# A nanobody against a DUF2218 protein from Sedimenticola thiotaurini

The target was a DUF2218 domain-containing protein from *Sedimenticola thiotaurini*, possibly just one domain of it. Its binding site brought together helices, a short piece of strand and the neighboring loops, mixing charged side chains with nonpolar ones.

Target sequence: MMTVTHIATGTGDIYLKKLCHYFARQVPATYSGTKARIEFPFAPCYIDIDQRQMKISIETDNQDALTEAENRLTEQLARLTQQDASTIRWVRSEPL

The binder was a nanobody of 112 residues, numbered here sequentially along the chain rather than by an antibody scheme.

Starting sequence: EVQLVESGGGLVQAGGSLRLSCVASGIISSNSFMAWYRQPPGNERDWVATIVKKYSVYADSVKGRFTVSRDNAKNTLYLQMNSLEPEDTATYYCWDSELDIWGQGTLVTVSS

Modelled complex:
Amino acid sequence: MMTVTHIATGTGDIYLKKLCHYFARQVPATYSGTKARIEFPFAPCYIDIDQRQMKISIETDNQDALTEAENRLTEQLARLTQQDASTIRWVRSEPL
Amino acid sequence: EVQLVESGGGLVQAGGSLRLSCVASGIISSNSFMAWYRQPPGNERDWVATIVKKYSVYADSVKGRFTVSRDNAKNTLYLQMNSLEPEDTATYYCWDSELDIWGQGTLVTVSS
């Protein structure tokens, strides 16, 4: 099971670095170019950016872990982008 | 002010076990990330393990040997260290993410 959010932004490279820096104190977090990986205790998190958006995805078989990841990332994204948490939307998908 | 105090360090032979404790003097949110770090003599502080709620993640060097756990009723973070090796010798620190506070550390020495 996967959940994905897209943040419309022209500064995704800055947000990617800030998110990685913030979480690197707590968990392994690495980035290279336009991609990042954060090893949350509840699920691995992947970040991909381009000129117009930042995509954040989490994949795990544990639905509670997906909810934990969504809540944690929403909180930090809202602080980082100075947006209301309610404007950050996650879309869940199943394989097949 | 909330303080973190580590204990349980000491001298142990290679292959042995120790259990470290980190007691908070006040309330730590159950939603806070808490972590163990270690600083080997003459080196930088390295991340060891992190816990949030029931979820934990470990540095590759300690996976399968160390277990982090938390007792919220006692405001205590634990690190169970098994199959200790000389390279595990370090001062071990606990850390709370929401308060951004560190303990004073507890020394673990593993002899061969």
């Amino acid at each position: 099971m996967m959940t994905v959010t897209h943040i419309a932004t022209g500064t995704g490279d800055i947000y990617l670095k800030k998110l990685c820096h913030y979480f690197a104190r707590q968990v392994p977090a690495t980035y290279s170019g336009t991609k990042a990986r954060i090893e949350f205790p509840f699920a691995p998190c992947y970040i991909d950016i381009d000129q117009r958006q930042m995509k954040i995805s989490i994949e795990t078989d544990n639905q509670d872990a997906l909810t934990e990841a969504e809540n944690r990332l929403t909180e930090q994204l809202a602080r980082l982008t100075q947006q209301d948490a309610s404007t950050i939307r996650w879309v869940r998908s199943e394989p097949l | 002010e909330v303080q973190l105090v580590e204990s349980g360090g000491g001298l142990v032979q290679a292959g042995g076990s120790l259990r470290l404790s980190c007691v908070a003097s006040g309330i730590i949110s159950s939603n806070s990330f808490m972590a163990w770090y270690r600083q080997p003599p003459g080196n930088e502080r390295d991340w060891v393990a992190t816990i949030v709620k029931k979820y934990s993640v470990y540095a590759d060097s300690v996976k399968g040997r160390f277990t982090v756990s938390r007792d919220n009723a006692k405001n205590t973070l634990y690190l169970q260290m098994n199959s200790l090796e000389p390279e595990d010798t370090a001062t071990y620190y606990c850390w709370d993410s929401e308060l951004d506070i560190w303990g004073q550390g507890t020394l673990v020495t593993v002899s061969s």

All structures and outcomes were computed, so statements about binding reflect modelled interfaces that no experiment has tested. Each design was made from, and compared with, the best so far, which I will call the parent sequence. Mutations were always in the binder, and they came in pairs.

## The surface around Gln26 and Pro41

We began with phenylalanine 33 to tryptophan and serine 97 to aspartate, and predicted affinity fell far below that of the parent sequence. Phe33, in CDR1, had lain against the target's Gln26, Phe40, Pro41, Phe42 and Arg72, while Ser97, in CDR3, touched Gln26. The mutant could not be placed reliably on the target. Extra bulk or a new charge beside Gln26 may have been responsible.

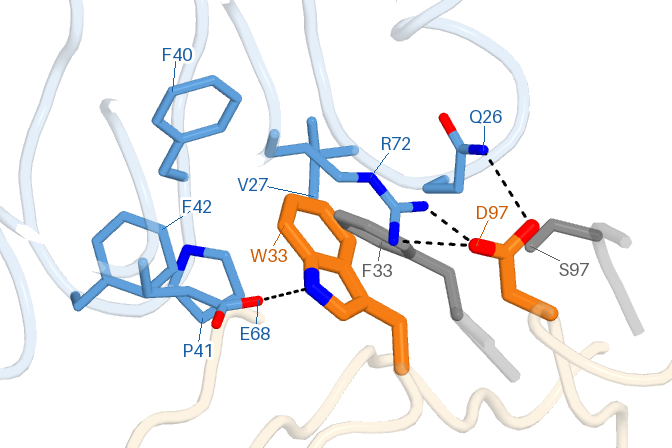
Phenylalanine 33 to tryptophan and serine 97 to aspartate near target Gln26, Phe42 and Arg72, with old side chains gray, new ones orange and target residues blue. Throughout, dashed lines are the polar contacts of just the one model drawn; only those that persist from model to model count as bonds in the text.

With asparagine 31 to glycine and threonine 50 to tyrosine, the target was expected to be held far more weakly. Asn31 had hydrogen-bonded to target Arg72 through its backbone, which glycine could in principle still do. Thr50, in CDR2, had bonded to the backbone of target Gln26 and touched Val27. No dependable complex emerged, perhaps because tyrosine was too long for that close approach.

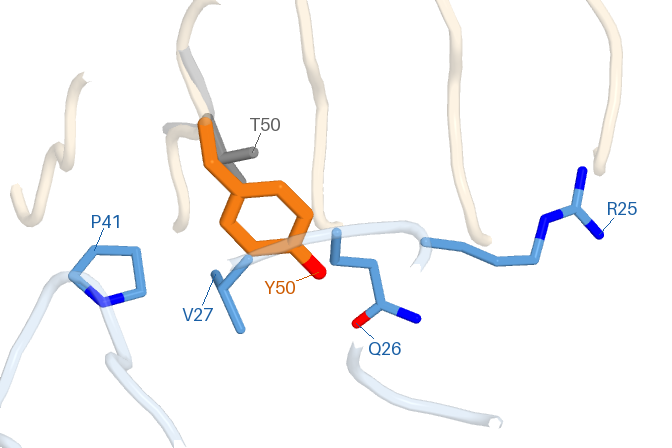
Threonine 50 to tyrosine, overlaid on the parent pose near target Gln26 and Val27.

The form carrying tyrosine 55 to isoleucine and valine 57 to tryptophan gripped far less tightly in the model. Tyr55 had covered the target's Pro41, Phe42 and Ala65, and Val57 had met Val27 and Pro41. These CDR2 mutations removed a ring from one position and crowded a larger one into the other, and the binding geometry became uncertain.

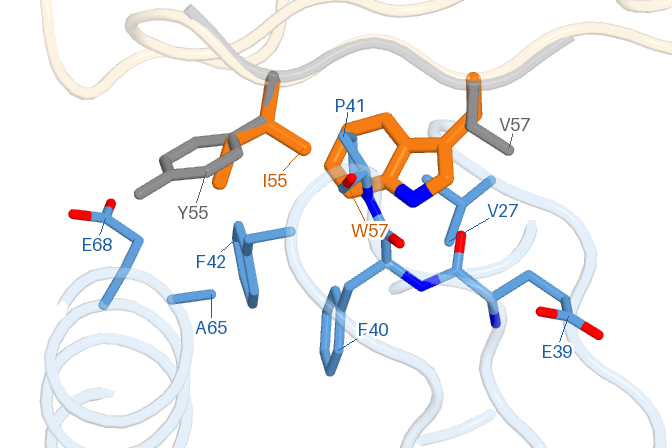
Tyrosine 55 to isoleucine and valine 57 to tryptophan, overlaid on the parent pose near target Val27, Pro41 and Phe42.

The variant with phenylalanine 33 to isoleucine and serine 97 to glycine was a far weaker predicted binder than the parent sequence. Both residues had touched target Gln26, and both became smaller. With no trustworthy structure, I could not say which mattered.

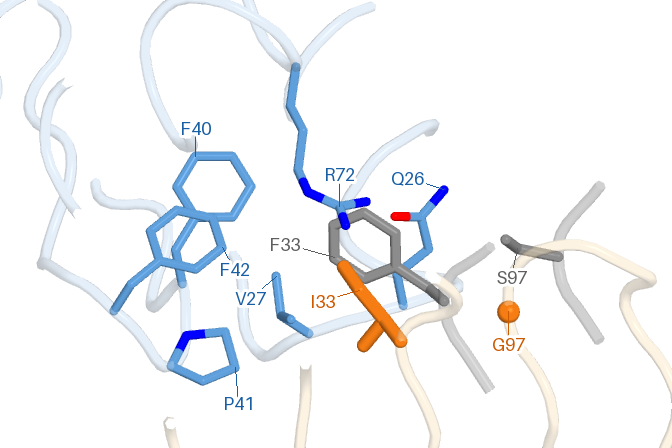
Phenylalanine 33 to isoleucine and serine 97 to glycine near target Gln26, Phe40 and Phe42.

According to the prediction, phenylalanine 33 to leucine with serine 56 to isoleucine made the binder much worse at holding the target. Leucine kept position 33 hydrophobic, and Ser56 had only grazed target Pro41. Even so, the design found no convincing placement, and the old contacts did not explain why.

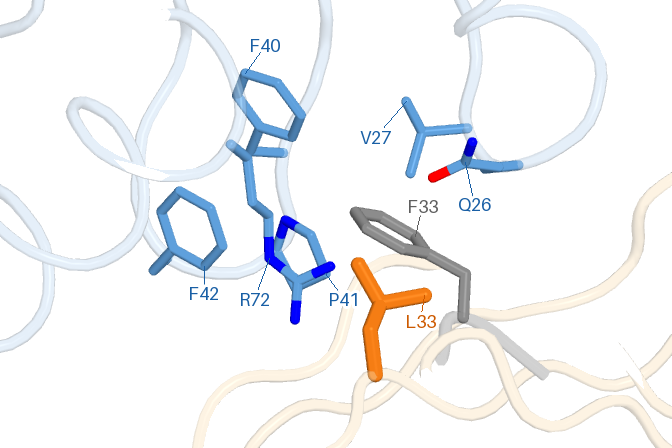
Phenylalanine 33 to leucine near target Gln26, Pro41 and Phe42.

## Arg25, Gln26 and their neighbors

With threonine 50 to asparagine and aspartate 100 to tyrosine in place, the binder was computed to fall far short of the parent sequence. Asp100, in CDR3, had formed a salt bridge with target Arg25, which neutral tyrosine could not. Asparagine also changed the reach of the group that had bonded to the Gln26 backbone. The resulting complex was poorly defined.

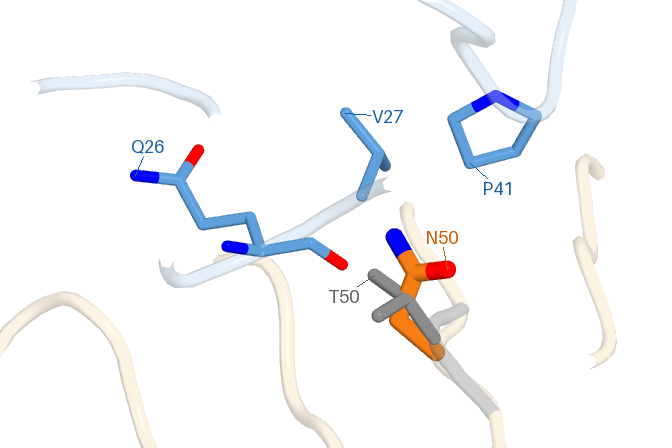
Threonine 50 to asparagine, overlaid on the parent pose near target Gln26 and Val27.

For phenylalanine 33 to asparagine with serine 97 to leucine, predicted affinity was sharply diminished. A polar amide replaced the ring beside target Phe40 and Phe42, while a greasy side chain replaced the hydroxyl beside Gln26. Either mismatch might account for the lack of a clear binding mode.

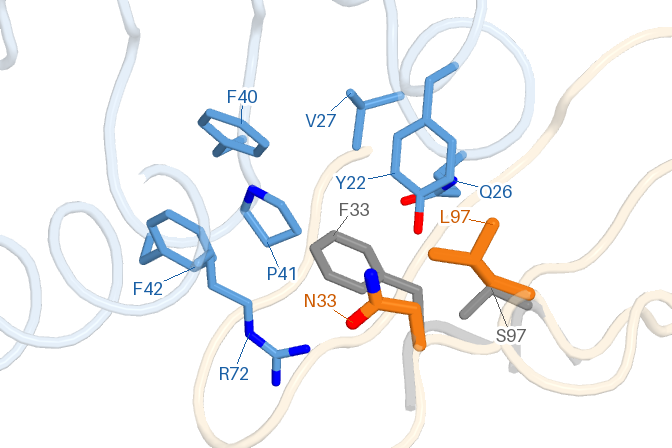
Phenylalanine 33 to asparagine and serine 97 to leucine, overlaid on the parent pose near target Gln26 and Phe42.

Adopting tryptophan 95 to isoleucine and aspartate 100 to leucine was expected to weaken the hold, a plain loss though milder than the earlier ones. Trp95 had rested against the target's Arg25 and Gln26. This design also lacked a reliable orientation, plausibly because Arg25 lost both an aromatic face and a countercharge.

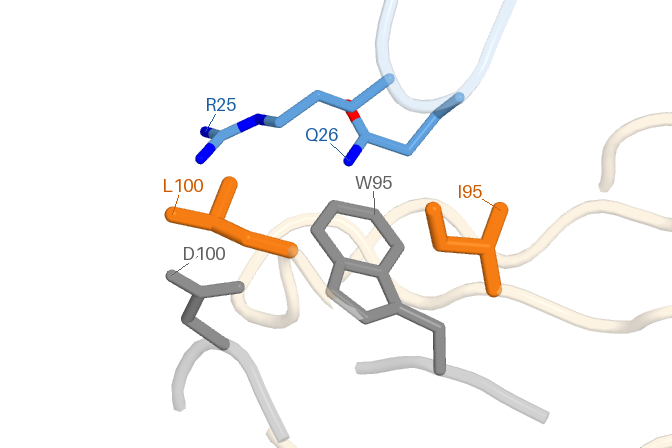
Tryptophan 95 to isoleucine and aspartate 100 to leucine near target Arg25 and Gln26.

## The Pro41 and Phe42 patch and the CDR3 edge

The form with phenylalanine 33 to glutamate and tyrosine 55 to arginine had a far looser modelled grip. Both rings had contacted the target's Pro41 and Phe42, and the mutant did not dock convincingly. Charged groups are costly to strip of water, which probably made them poor partners for that nonpolar patch.

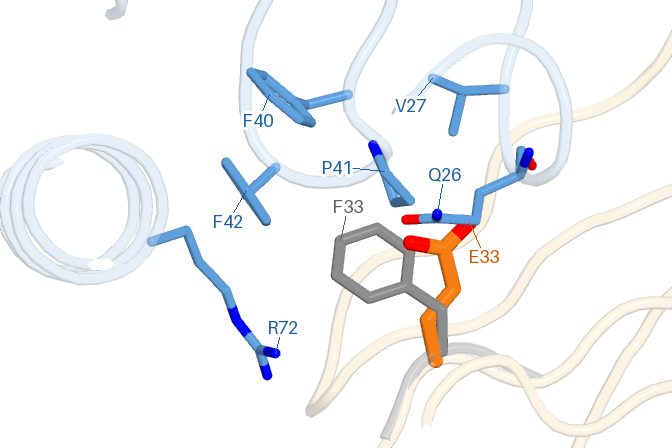
Phenylalanine 33 to glutamate, overlaid on the parent pose near target Pro41, Phe42 and Arg72.

Valine 52 to asparagine with serine 56 to glycine gave a much weaker predicted binder. Val52, in CDR2, had sat against the same Pro41 and Phe42, whereas Ser56 had made little contact. A polar group on that patch, or a floppier loop, could explain why the placement became doubtful.

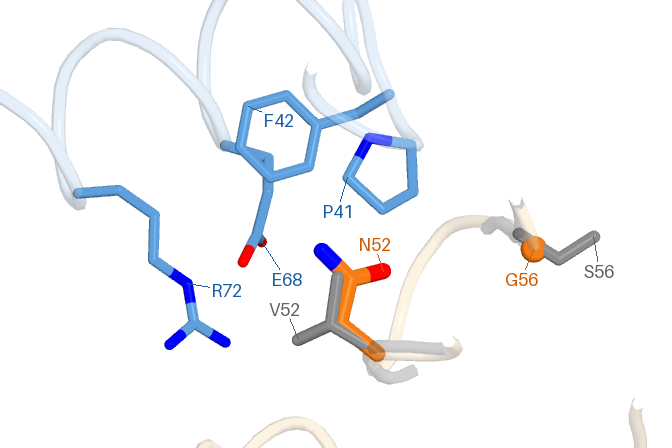
Valine 52 to asparagine and serine 56 to glycine, overlaid on the parent pose near target Pro41 and Phe42.

By the prediction, serine 97 to lysine and aspartate 100 to glutamate left the binder far worse at holding on, with no settled position. Glutamate kept the charge that had paired with target Arg25, but on a longer arm. Lysine put a long, positive side chain by Gln26, where it may have repelled that same arginine.

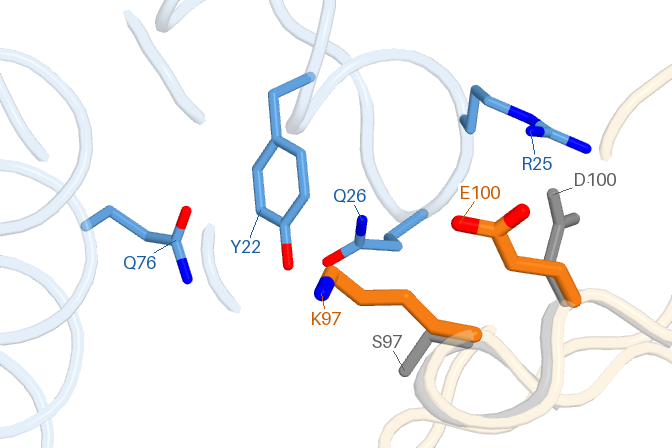
Serine 97 to lysine and aspartate 100 to glutamate, overlaid on the parent pose near target Arg25 and Gln26.

With valine 52 to phenylalanine and leucine 99 to lysine, the binder badly underperformed the parent sequence in the model, and its orientation was unresolved. Leu99 had made no consistent target contact. My suspicion therefore fell on the ring at 52, which may not have fitted where valine met Pro41 and Phe42.

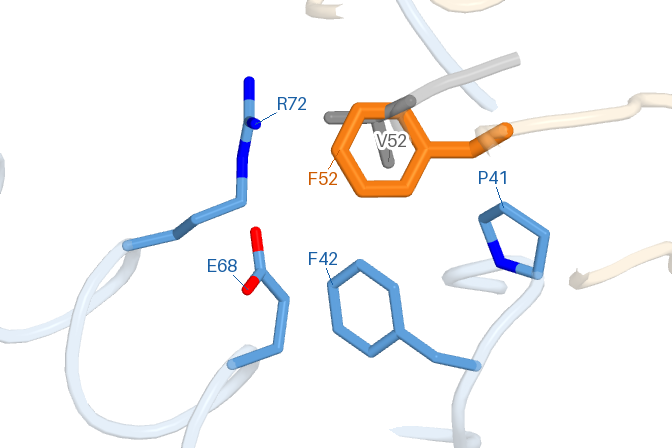
Valine 52 to phenylalanine near target Pro41 and Phe42.

## Where CDR1 and CDR2 met the target

For phenylalanine 33 to leucine with tyrosine 55 to leucine, computed affinity dropped steeply. Both positions stayed hydrophobic, but both gave up flat rings that had lain against target Pro41 and Phe42. The absence of a credible complex suggested that shape mattered as well as greasiness.

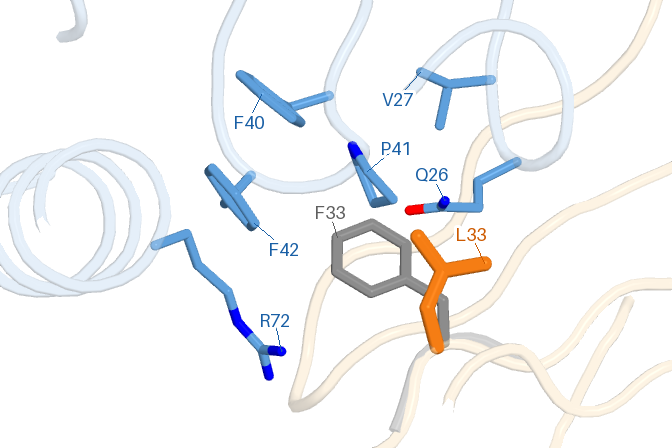
Phenylalanine 33 to leucine, overlaid on the parent pose near target Phe40, Pro41 and Phe42.

Taking phenylalanine 33 to arginine and valine 52 to glycine meant a far weaker expected hold. Arginine brought positive charge toward target Arg72, and glycine removed the side chain that had covered Pro41 and Phe42. Either could have left the binder without a well-defined seat.

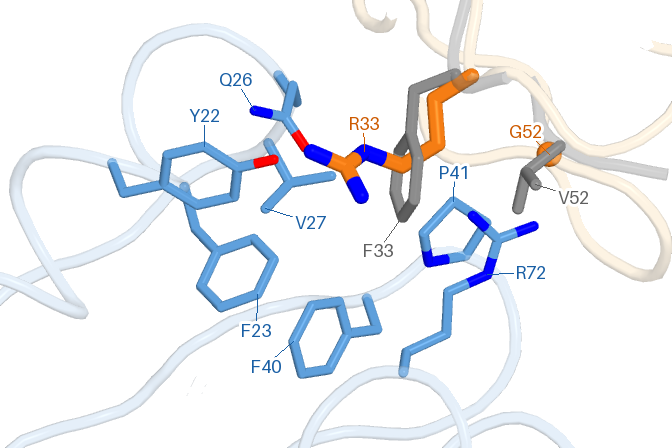
Phenylalanine 33 to arginine and valine 52 to glycine, overlaid on the parent pose near target Gln26, Pro41 and Arg72.

The form with asparagine 31 to tyrosine and tyrosine 55 to tryptophan was predicted to grip more tightly, and it became the parent sequence. Tyr31 kept the backbone hydrogen bond to target Arg72, leaned against that residue and added a hydrogen bond to Glu75. Trp55 retained Pro41, Phe42 and Ala65 and extended to Asp64 and Glu68. Both larger side chains seemed to widen the interface while preserving old contacts, though their contributions could not be separated.

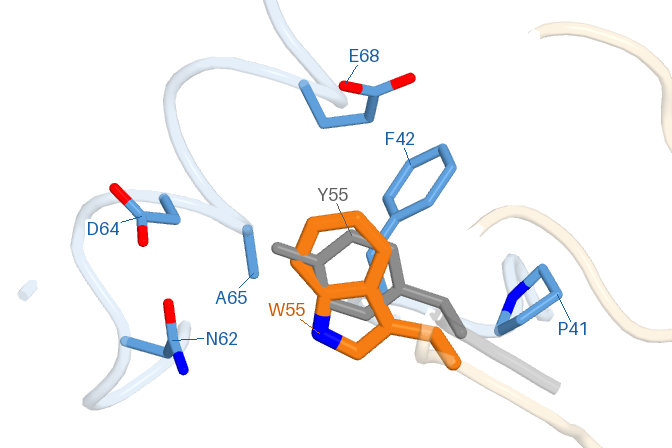
Tyrosine 55 to tryptophan near target Pro41, Phe42, Asp64, Ala65 and Glu68.

Built on that design, the variant with phenylalanine 33 to leucine and valine 52 to tyrosine was a far weaker predicted binder. In the parent, Phe33 now also touched target Val27, and Val52 still met Pro41 and Phe42. No reliable arrangement survived, consistent with a ring being too bulky at 52, although leucine might have shared the blame.

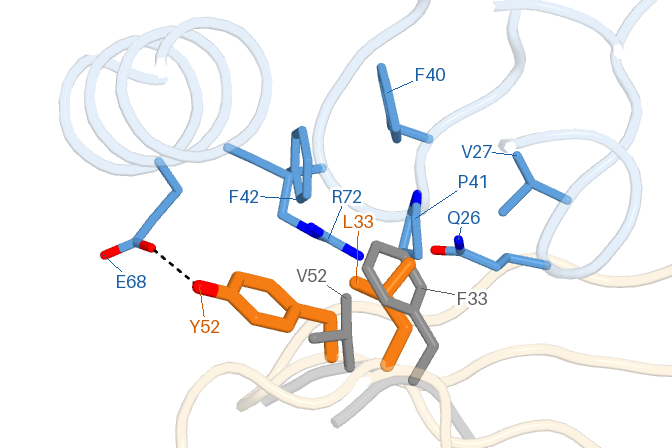
Phenylalanine 33 to leucine and valine 52 to tyrosine near target Pro41, Phe42 and Arg72.

According to the prediction, phenylalanine 33 to proline with valine 57 to isoleucine made the binder better at holding the target, and both were kept. Pro33 touched only target Gln26, while Ile57 added Glu39 to the valine's contact with Pro41. Elsewhere in the binder, Ser97 gained a hydrogen bond to Gln26, Trp47 regained one to its backbone, and Thr50 lost touch with Val27. The ring at 33 was thus dispensable here. Proline may have stiffened CDR1 or let Gln26 settle differently, but the gain could also have come from isoleucine.

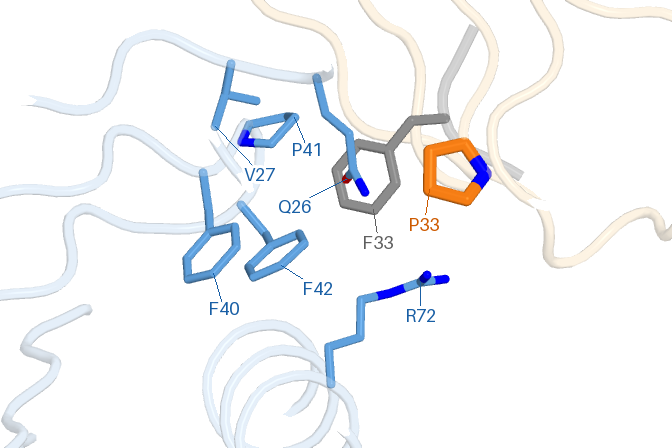
Phenylalanine 33 to proline near target Gln26, Phe40, Pro41 and Phe42.

## The whole interface

That design was the overall best, carrying Tyr31, Pro33, Trp55 and Ile57. It was predicted to bind far better than the starting nanobody, although confidence in its interface was only moderate.

Final sequence: EVQLVESGGGLVQAGGSLRLSCVASGIISSYSPMAWYRQPPGNERDWVATIVKKWSIYADSVKGRFTVSRDNAKNTLYLQMNSLEPEDTATYYCWDSELDIWGQGTLVTVSS

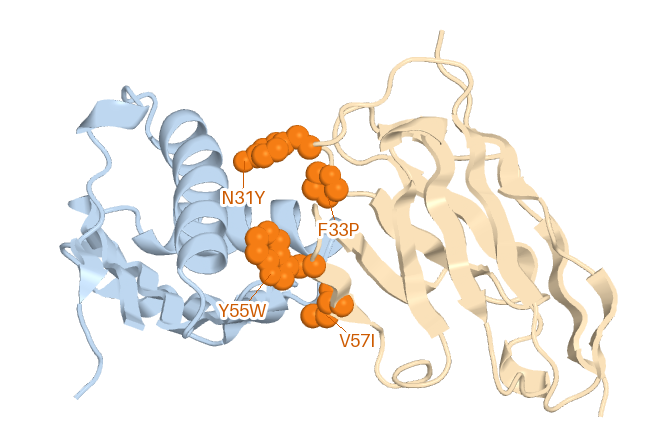
The final complex, with the target pale blue, the binder pale orange and the side chains that differ from the start as orange spheres.

The predictions favored a close polar fit around target Arg25 and Gln26. Binder Thr50 and the framework residues Tyr37 and Trp47 bonded to their backbone, Trp95 lay against both, small Ser97 bonded to Gln26, and Asp100 paired with Arg25.

Over target Pro41 and Phe42, they favored compact valine at 52 and broad tryptophan at 55, with isoleucine at 57 reaching toward Glu39. Around that patch, binder Lys53 and Lys54 formed salt bridges with Glu68 and Asp64, and Tyr31 rested on Arg72. Its bond to Glu75 did not persist in the final model.

The models argued against rings at 50, 52 or 57, polar residues at 52, nonaromatic ones at 55, and replacing Trp95, Ser97 or Asp100. At 33, only phenylalanine and proline appeared in favored designs. Because every mutation came with a partner, these were inferences about combinations, and no single residue's effect was established.